Interviewer: The starting design is an antibody Fv against the quinol monooxygenase YgiN from Pseudomonadota, with each chain numbered sequentially.

The target sequence is: MILVTGSILARADCFDEVLRSCIEHVERSRQEPGCISHDVHVDCQNPMRLFFFEQWADEAALRTHFAVEGSKAFVKSLKGRIVETSGTKIYRTEEIAR

The starting binder is: VH: QVQLVQSGAEVKKTGSSVKVSCKASGYTFTYNLMHWVRQAPGQALEWMGHFFYGESSPKYNDKFKGRVTLTVDRSMSTAYMELSSLRSEDTAMYYCKTLVKGVEYWGQGTMVTVSS VL: DIVMTQSPDSLAVSLGERATINCKSSQSLLLLFLFIDMLTWYQQKPGQPPKLLIYWADSRASGVPDRFSGSGSGTDFTLTISSLQAEDVAVYYCQNTLQFPRTFGQGTKVEIK

Folding the sequences together gives this model.
């Protein structure tokens, strides 16, 4: 399983538009083959920051995700609206059984 | 109209401190990321750090080893960069910059000259 | 820190000719969760602050003429001026915008031949 995290800091004057695009993107992504989870969260300590948490079956599923038309449209919608990004963190992970 | 107006040139001795101001106008100061960048004469640009009004500690370039302090005064719409324990190699033009509605704006620069 | 290396250090190009500036990063500038190369190009004329030209490796900033284009991915990037104009005489810098510190290349001076 592949775990991906990352964040964007949106411009305040277009935050609502960015958030809407993020929500549409994660909802669409959950229907893609190999998507285990795809979530976006508002950072409670910086409300202009949106944090992404994604789980993918394998690296191939993740790369296919970026080729999907909806994913390309999402990235295009962010142009000029983002003031900062965190670096991407990618982990090869396995859930520990209780 | 968006403007960043910086304080005037400074001449300092080694071991002292300098505090450069950057007064913002023409936009809402409270939701923007303010960067500080310097350039020694004839040299490349060097990112010093940034401050975001909203929260969190400023982010600093570790090259400066805690000599840089970034602050803001929201009531005056002014950002500040303080550099302590000045060295001759700190002689540079110091710039503030921000992004407003997708356009990047820079201050005019503040020349800081450090002599022994 | 990500080291940004530009080549050449200086470049002389005839008016109307193509200028090509290369920038190499010591590690990938790909922001994987968005699949964007976080590389920025600046133009700086003498006595002026830098001016944003290109962000995300290939996106022109507002008001930048179409003769400026960015390309490349991963660790290898190029700024191209398709037809050099007199006002394009400047120093050009690439910058890592993936991670902190946001390091710059050493600069490339472009002159008229």
């Amino acid at each position: 399983m592949i775990l991906v995290t990352g964040s964007i800091l949106a411009r305040a004057d277009c935050f609502d538009e960015v958030l809407r695009s993020c929500i549409e993107h994660v909802e669409r992504s959950r229907q893609e083959p190999g998507c285990i989870s795809h979530d976006v969260h508002v950072d409670c300590q910086n409300p202009m920051r949106l944090f992404f948490f994604e789980q993918w079956a394998d690296e191939a599923a993740l790369r296919t995700h970026f080729a999907v038309e909806g994913s390309k449209a999402f990235v295009k919608s962010l142009k000029g609206r983002i003031v900062e990004t965190s670096g991407t963190k990618i982990y090869r992970t396995e859930e520990i059984a209780r | 109209q968006v403007q960043l107006v910086q304080s005037g040139a400074e001449v300092k001795k080694t071991g002292s401190s300098v505090k450069v101001s950057c007064k913002a106008s023409g936009y809402t100061f409270t939701y923007n990321l303010m960067h500080w960048v310097r350039q020694a004469p004839g040299q490349a640009l060097e990112w010093m750090g940034h401050f975001f009004y909203g929260e969190s500690s400023p982010k600093y370039n570790d090259k400066f080893k805690g000599r840089v302090t970034l602050t803001v005064d929201r009531s005056m719409s002014t950002a500040y960069m303080e550099l302590s324990s000045l060295r001759s190699e700190d002689t540079a033009m110091y710039y503030c910059k921000t992004l407003v509605k997708g356009v990047e704006y820079w201050g005019q620069g503040t020349m800081v000259t450090v002599s022994s | 820190d990500i080291v940004m290396t530009q080549s050449p250090d200086s470049l002389a190009v005839s008016l109307g000719e193509r200028a090509t500036i290369n920038c190499k990063s010591s590690q990938s500038l790909l922001l994987l969760f968005l699949f964007i190369d976080m590389l920025t190009w600046y133009q700086q004329k003498p006595g002026q602050p830098p001016k944003l030209l290109i962000y995300w490796a290939d996106s022109r900033a507002s008001g930048v003429p179409d003769r400026f284009s960015g390309s490349g991915s991963g660790t290898d990037f190029t700024l191209t001026i398709s037809s050099l104009q007199a006002e394009d005489v400047a120093v050009y810098y690439c910058q890592n915008t993936l991670q902190f510190p946001r390091t710059f290349g050493q600069g490339t001076k472009v002159e008229i031949k």

How does it sit?

Designer: The light chain (LC) lays a hydrophobic stretch of CDR-L1, Leu31 to Ile36, against the target's strands and helices. LC Arg102 forms a salt bridge with target Glu84, while the heavy chain (HC) touches target residues including Leu9, Asn46 and Val83. These structures are computed rather than measured, as are the outcomes, which reflect how a structure prediction model rates each variant's interface.

Interviewer: LC Phe35 rests against target Phe66, on a helix. What does F35Q do?

Designer: The variant ranks better and becomes the current lead. Glutamine keeps the Phe66 contact, so an aromatic pair seems unnecessary. A polar tip may suit a partly exposed spot, though the contacts don't explain the gain.

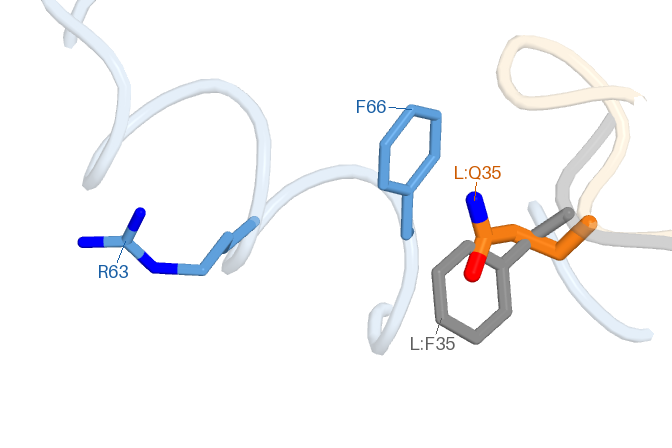
LC F35Q near target Arg63 and Phe66, with the old side chain gray, the new one orange and target residues blue. The close-ups each come from a single predicted structure, whose polar contacts are dashed; the text follows the consensus of the predictions, so the two can differ.

Interviewer: In CDR-L3, LC Phe100 only grazes target Glu84. What about F100H?

Designer: The ranking holds about level, so Phe100 stays. Histidine grazes Glu84 too, and HC Lys101 picks up target Arg11. Probably neither ring is close enough to contribute much.

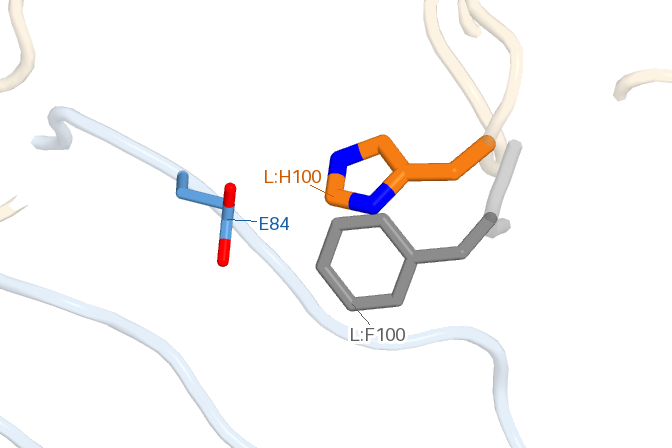
LC F100H beside target Glu84.

Interviewer: LC Leu31 lies against target Thr85, Gly87 and Thr88. And L31I?

Designer: It ranks far worse and is dropped. The model cannot place the binder reliably, so there are no new contacts to read. Isoleucine is similarly hydrophobic but branches next to the backbone, which may disturb the loop's fit.

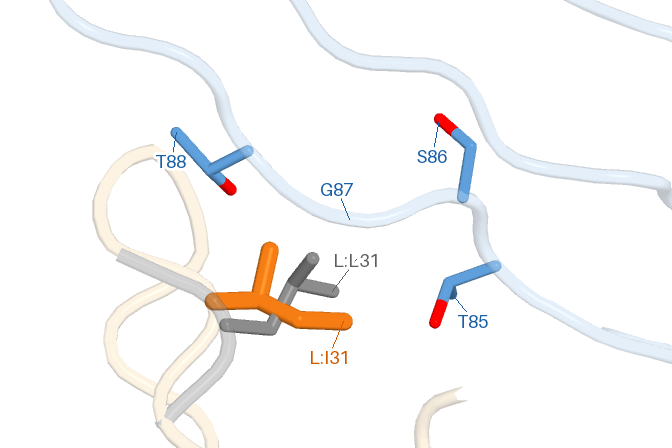
LC L31I with target Thr85, Ser86, Gly87 and Thr88.

Interviewer: In the current lead, HC Tyr31 of CDR-H1 touches target Pro47 and Met48. How does Y31F fare?

Designer: About the same, and it isn't kept. Phenylalanine retains both loop contacts and adds target Ala12, suggesting that the hydroxyl does little.

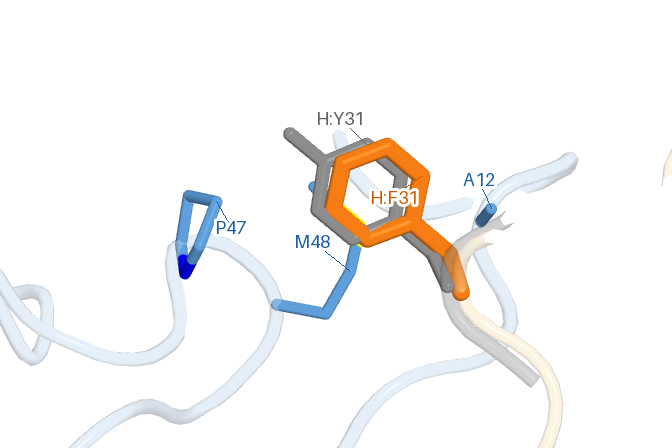
HC Y31F among target Ala12, Pro47 and Met48.

Interviewer: And HC Y31T, which removes the ring touching those residues?

Designer: Again there is no real change, and Tyr31 stays. Threonine touches only target Ala12, and HC Leu99 loses target Val83. The ring's contacts appear dispensable.

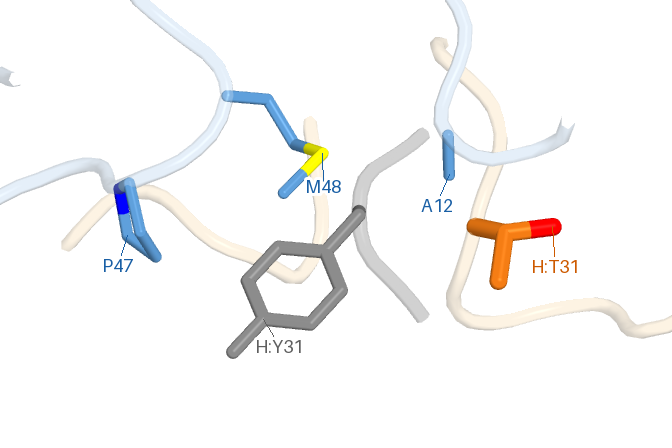
HC Y31T with target Ala12, Pro47 and Met48.

Interviewer: LC Tyr55, a framework residue, brushes target Lys79 and Gly80. What happens with Y55R?

Designer: That ranks worse and is set aside. Arginine hydrogen-bonds to the backbone of target Ile82, and LC Asp58 gains a salt bridge with Lys79. New polar contacts must pay for the water they displace, and these may not make up for losing tyrosine's broad ring.

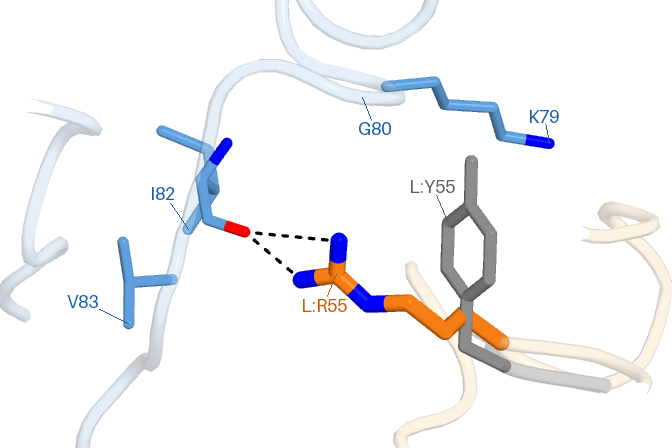
LC Y55R near target Lys79, Gly80, Ile82 and Val83.

Interviewer: LC Ile36 meets Val75 on a target helix. What does I36L change?

Designer: The variant ranks worse, so Ile36 remains. Leucine still touches Val75, but HC Glu55 loses a salt bridge with target Arg49. Perhaps the altered shape shifts how the whole binder sits.

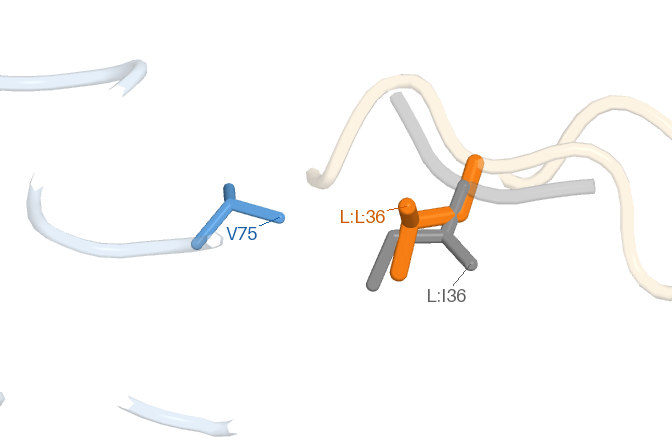
LC I36L beside target Val75.

Interviewer: And LC I36F, putting a ring at that Val75 contact?

Designer: Far worse, with no trustworthy placement, and it is discarded. The ring may crowd the helix. Taken with leucine, this suggests the position depends on shape as well as hydrophobicity.

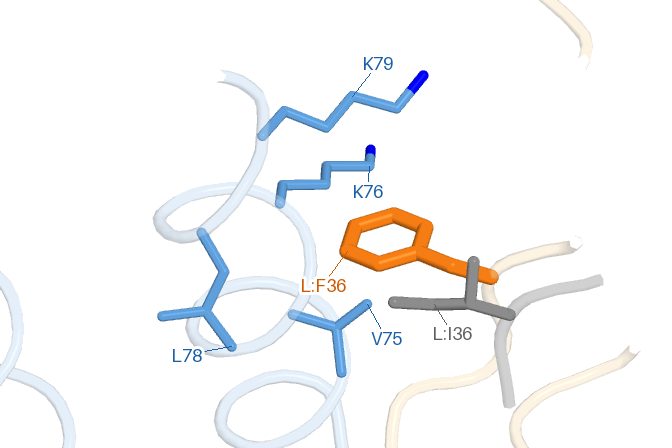
LC I36F with target Val75, Lys76, Leu78 and Lys79.

Interviewer: In CDR-H2, HC Phe52 contacts target Leu9 and Asn46. What about F52L?

Designer: It ranks about even with the current lead, which stands. Leucine keeps Leu9 and lets go of Asn46, so the ring's contact with that polar residue probably adds little.

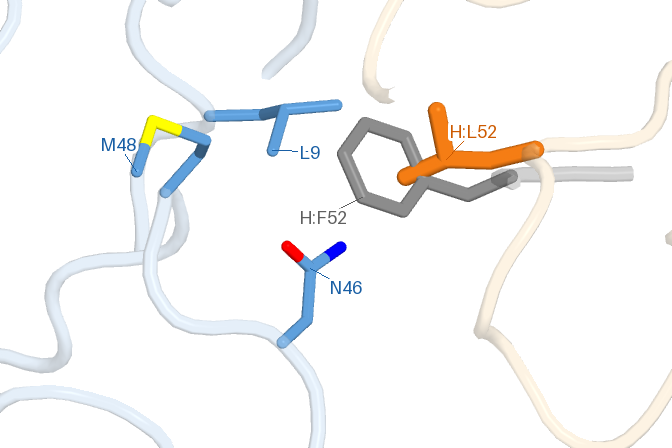
HC F52L near target Leu9, Asn46 and Met48.

Interviewer: LC Phe33 sits against target Gly6, Ser7, Phe52 and Thr88, with a backbone hydrogen bond to Thr88. What comes of F33W?

Designer: This ranks better, making LC F33W/F35Q the current lead. Tryptophan keeps those neighbors, also reaches target Ile8, and hydrogen-bonds to target Glu54, while the Thr88 backbone bond drops out. The larger ring likely covers the strands more fully, and its NH offers a donor that phenylalanine lacks.

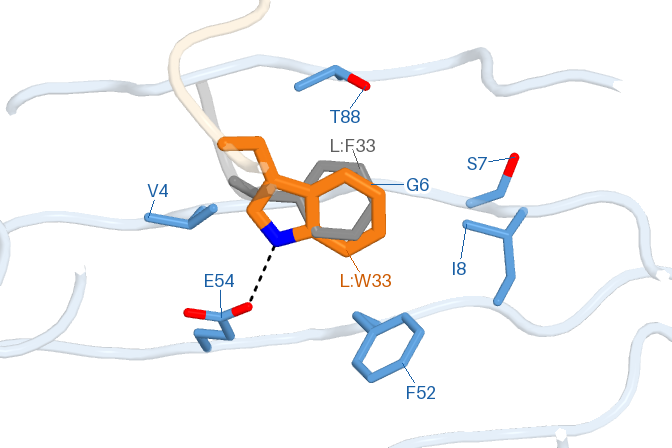
LC F33W among target Val4, Gly6, Ser7, Ile8, Phe52, Glu54 and Thr88.

Interviewer: LC Tyr55 now leans on target Lys79. How does Y55R fare in this background?

Designer: It ranks worse here too and isn't adopted. Arginine bonds to the backbone of target Ile82 and Val83, but LC Ser59 loses its hydrogen bond to Lys79. Tyrosine seems the better companion for that lysine.

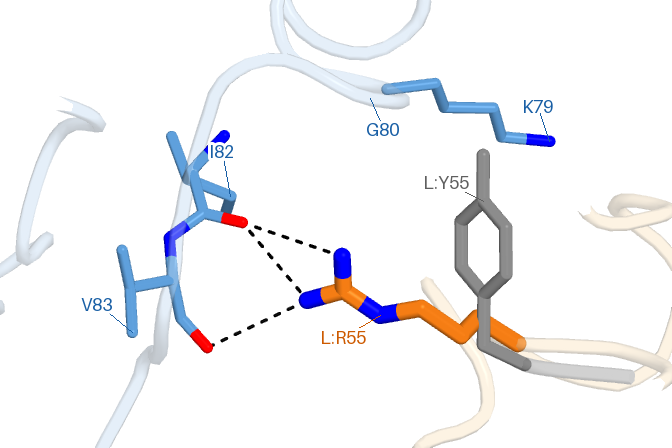
LC Y55R with target Lys79, Gly80, Ile82 and Val83.

Interviewer: LC Leu31 is touching target Thr85 and Thr88. What about L31T?

Designer: The ranking is far worse and the binder's position becomes uncertain, so Leu31 stays. Threonine, like isoleucine, branches at the beta carbon. Both results suggest a need for leucine's shape, with its bulk farther from the backbone.

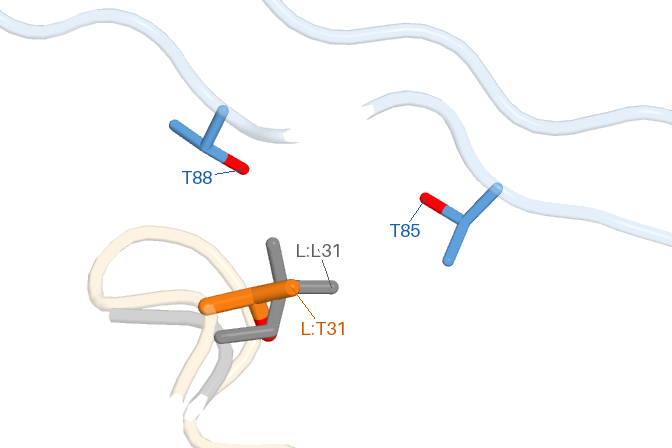
LC L31T beside target Thr85 and Thr88.

Interviewer: HC F52Y adds a hydroxyl to the ring by target Leu9 and Asn46. Does it matter?

Designer: The ranking scarcely moves, and the current lead is unchanged. Tyrosine makes the same contacts, and its hydroxyl apparently finds no partner.

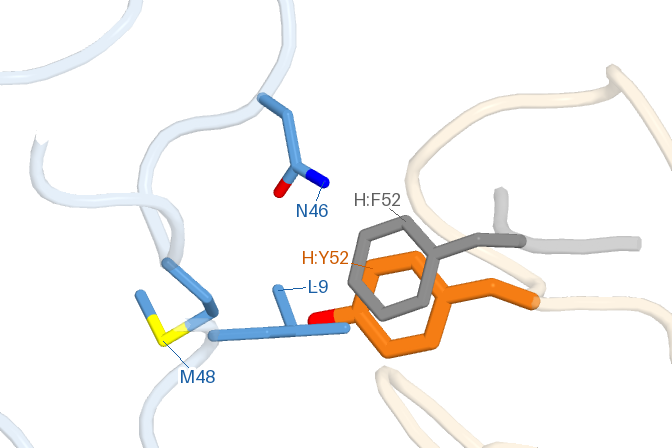
HC F52Y near target Leu9, Asn46 and Met48.

Interviewer: LC Leu34 rests on target Val75. What does L34G do?

Designer: It ranks far worse and is left behind, with no dependable model of the complex. Glycine removes a hydrophobic side chain and makes the loop more flexible, and either could be responsible.

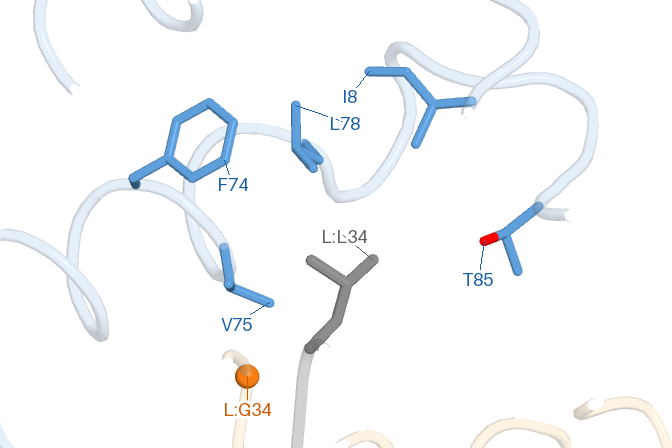
LC L34G with target Ile8, Phe74, Val75, Leu78 and Thr85.

Interviewer: HC Leu33, in CDR-H1, lies against target Glu84. And L33G?

Designer: That variant ranks worse, so leucine is retained. Glycine makes no lasting contact. HC Phe52 trades target Asn46 for Glu84, and HC Glu55 ends up near the like-charged target Asp43. Leucine probably fills space that keeps its neighbors positioned.

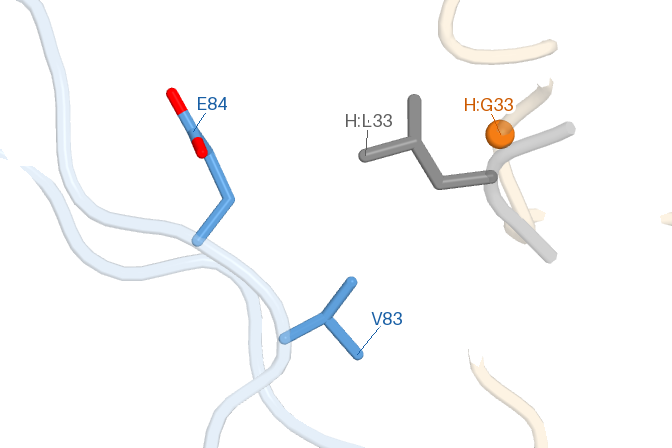
HC L33G beside target Val83 and Glu84.

Interviewer: What about LC Y55H, a different ring where tyrosine meets target Lys79?

Designer: It ranks worse, and Tyr55 stays. Histidine has no consistent contact with the target. Together with arginine, it suggests that tyrosine's broad ring suits the lysine's hydrocarbon stem and positive tip.

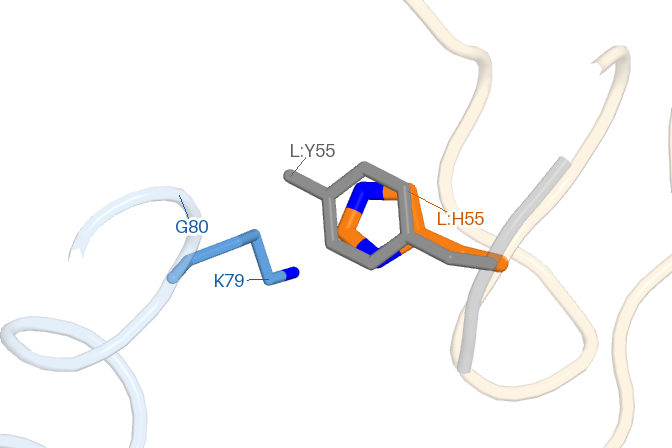
LC Y55H near target Lys79 and Gly80.

Interviewer: In CDR-H3, HC Gly102 just skims target Arg11. How does G102L do?

Designer: Worse than the current lead, so it isn't carried forward. Leucine does contact Arg11 and target Gly80, but a greasy side chain may suit this polar spot poorly, or the loop may need glycine's backbone freedom.

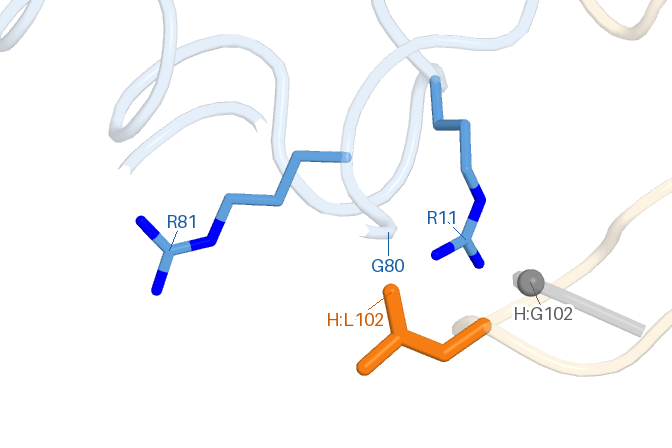
HC G102L with target Arg11, Gly80 and Arg81.

Interviewer: HC F52E puts a charge where phenylalanine touches target Leu9 and Asn46. What happens?

Designer: The variant ranks better and takes over as the current lead. Glutamate hydrogen-bonds to Asn46 and forms a salt bridge with target Arg49, although it also sits near the like-charged target Glu84. Elsewhere, LC Met38 gains target Thr85 as LC Leu31 loses it, and LC Phe100 gains target Ser86. The likely advantage is pairing with polar partners that phenylalanine, leucine and tyrosine leave unused.

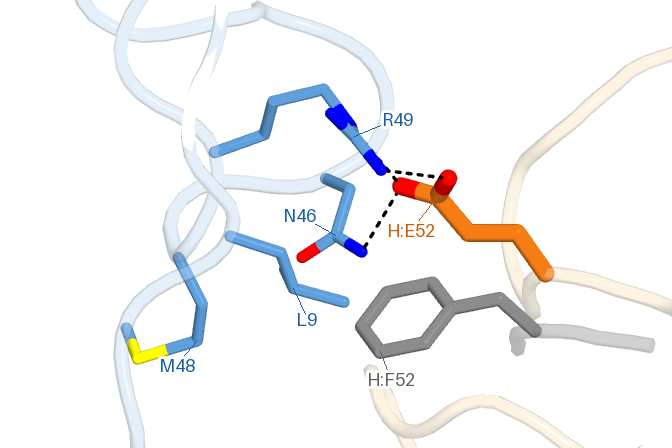
HC F52E among target Leu9, Asn46, Met48 and Arg49.

Interviewer: Which design is best overall?

Designer: The one combining LC F33W/F35Q with HC F52E. It ranks far better than the start, and its interface is predicted with confidence, though real binding remains unknown.

Its sequence is: VH: QVQLVQSGAEVKKTGSSVKVSCKASGYTFTYNLMHWVRQAPGQALEWMGHFEYGESSPKYNDKFKGRVTLTVDRSMSTAYMELSSLRSEDTAMYYCKTLVKGVEYWGQGTMVTVSS VL: DIVMTQSPDSLAVSLGERATINCKSSQSLLLLWLQIDMLTWYQQKPGQPPKLLIYWADSRASGVPDRFSGSGSGTDFTLTISSLQAEDVAVYYCQNTLQFPRTFGQGTKVEIK

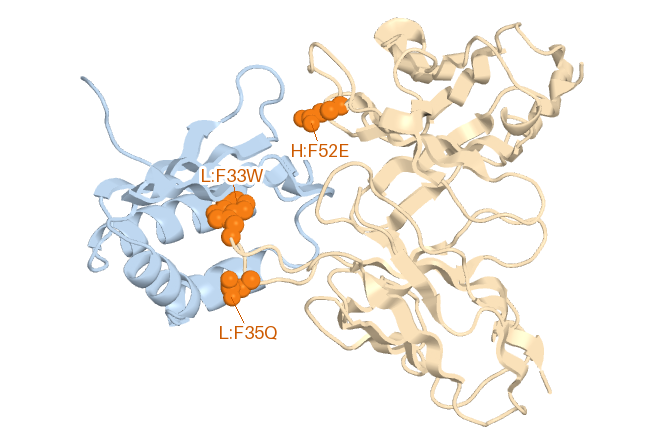
The whole final complex, with the target pale blue, the binder pale orange and side chains that differ from the start as orange spheres.

Interviewer: So what does this target want from a binder?

Designer: The predictions favor a closely fitted CDR-L1. That means LC Leu31 by target Thr88, LC Trp33 across the strands with a hydrogen bond to target Glu54, and LC Leu34 against target Val75 and Leu78. LC position 36 prefers isoleucine, even though it makes no clear contact in the final model, and LC position 35 prefers glutamine to phenylalanine beside target Phe66.

Around that core, they favor LC Tyr55 against target Lys79, HC Leu33 filling space by target Val83 and Glu84, and an acidic HC Glu52 facing target Asn46 and Arg49. The salt bridge from LC Arg102 to target Glu84 is present at the start and the end, but no mutation tests it. HC position 31 and LC position 100 tolerate the substitutions tried.

The predictions disfavor beta-branching at LC 31, leucine or phenylalanine at LC 36, glycine at LC 34 or HC 33, arginine or histidine at LC 55, and leucine at HC 102. Added contacts alone don't ensure a better ranking: shape and chemistry have to suit the spot.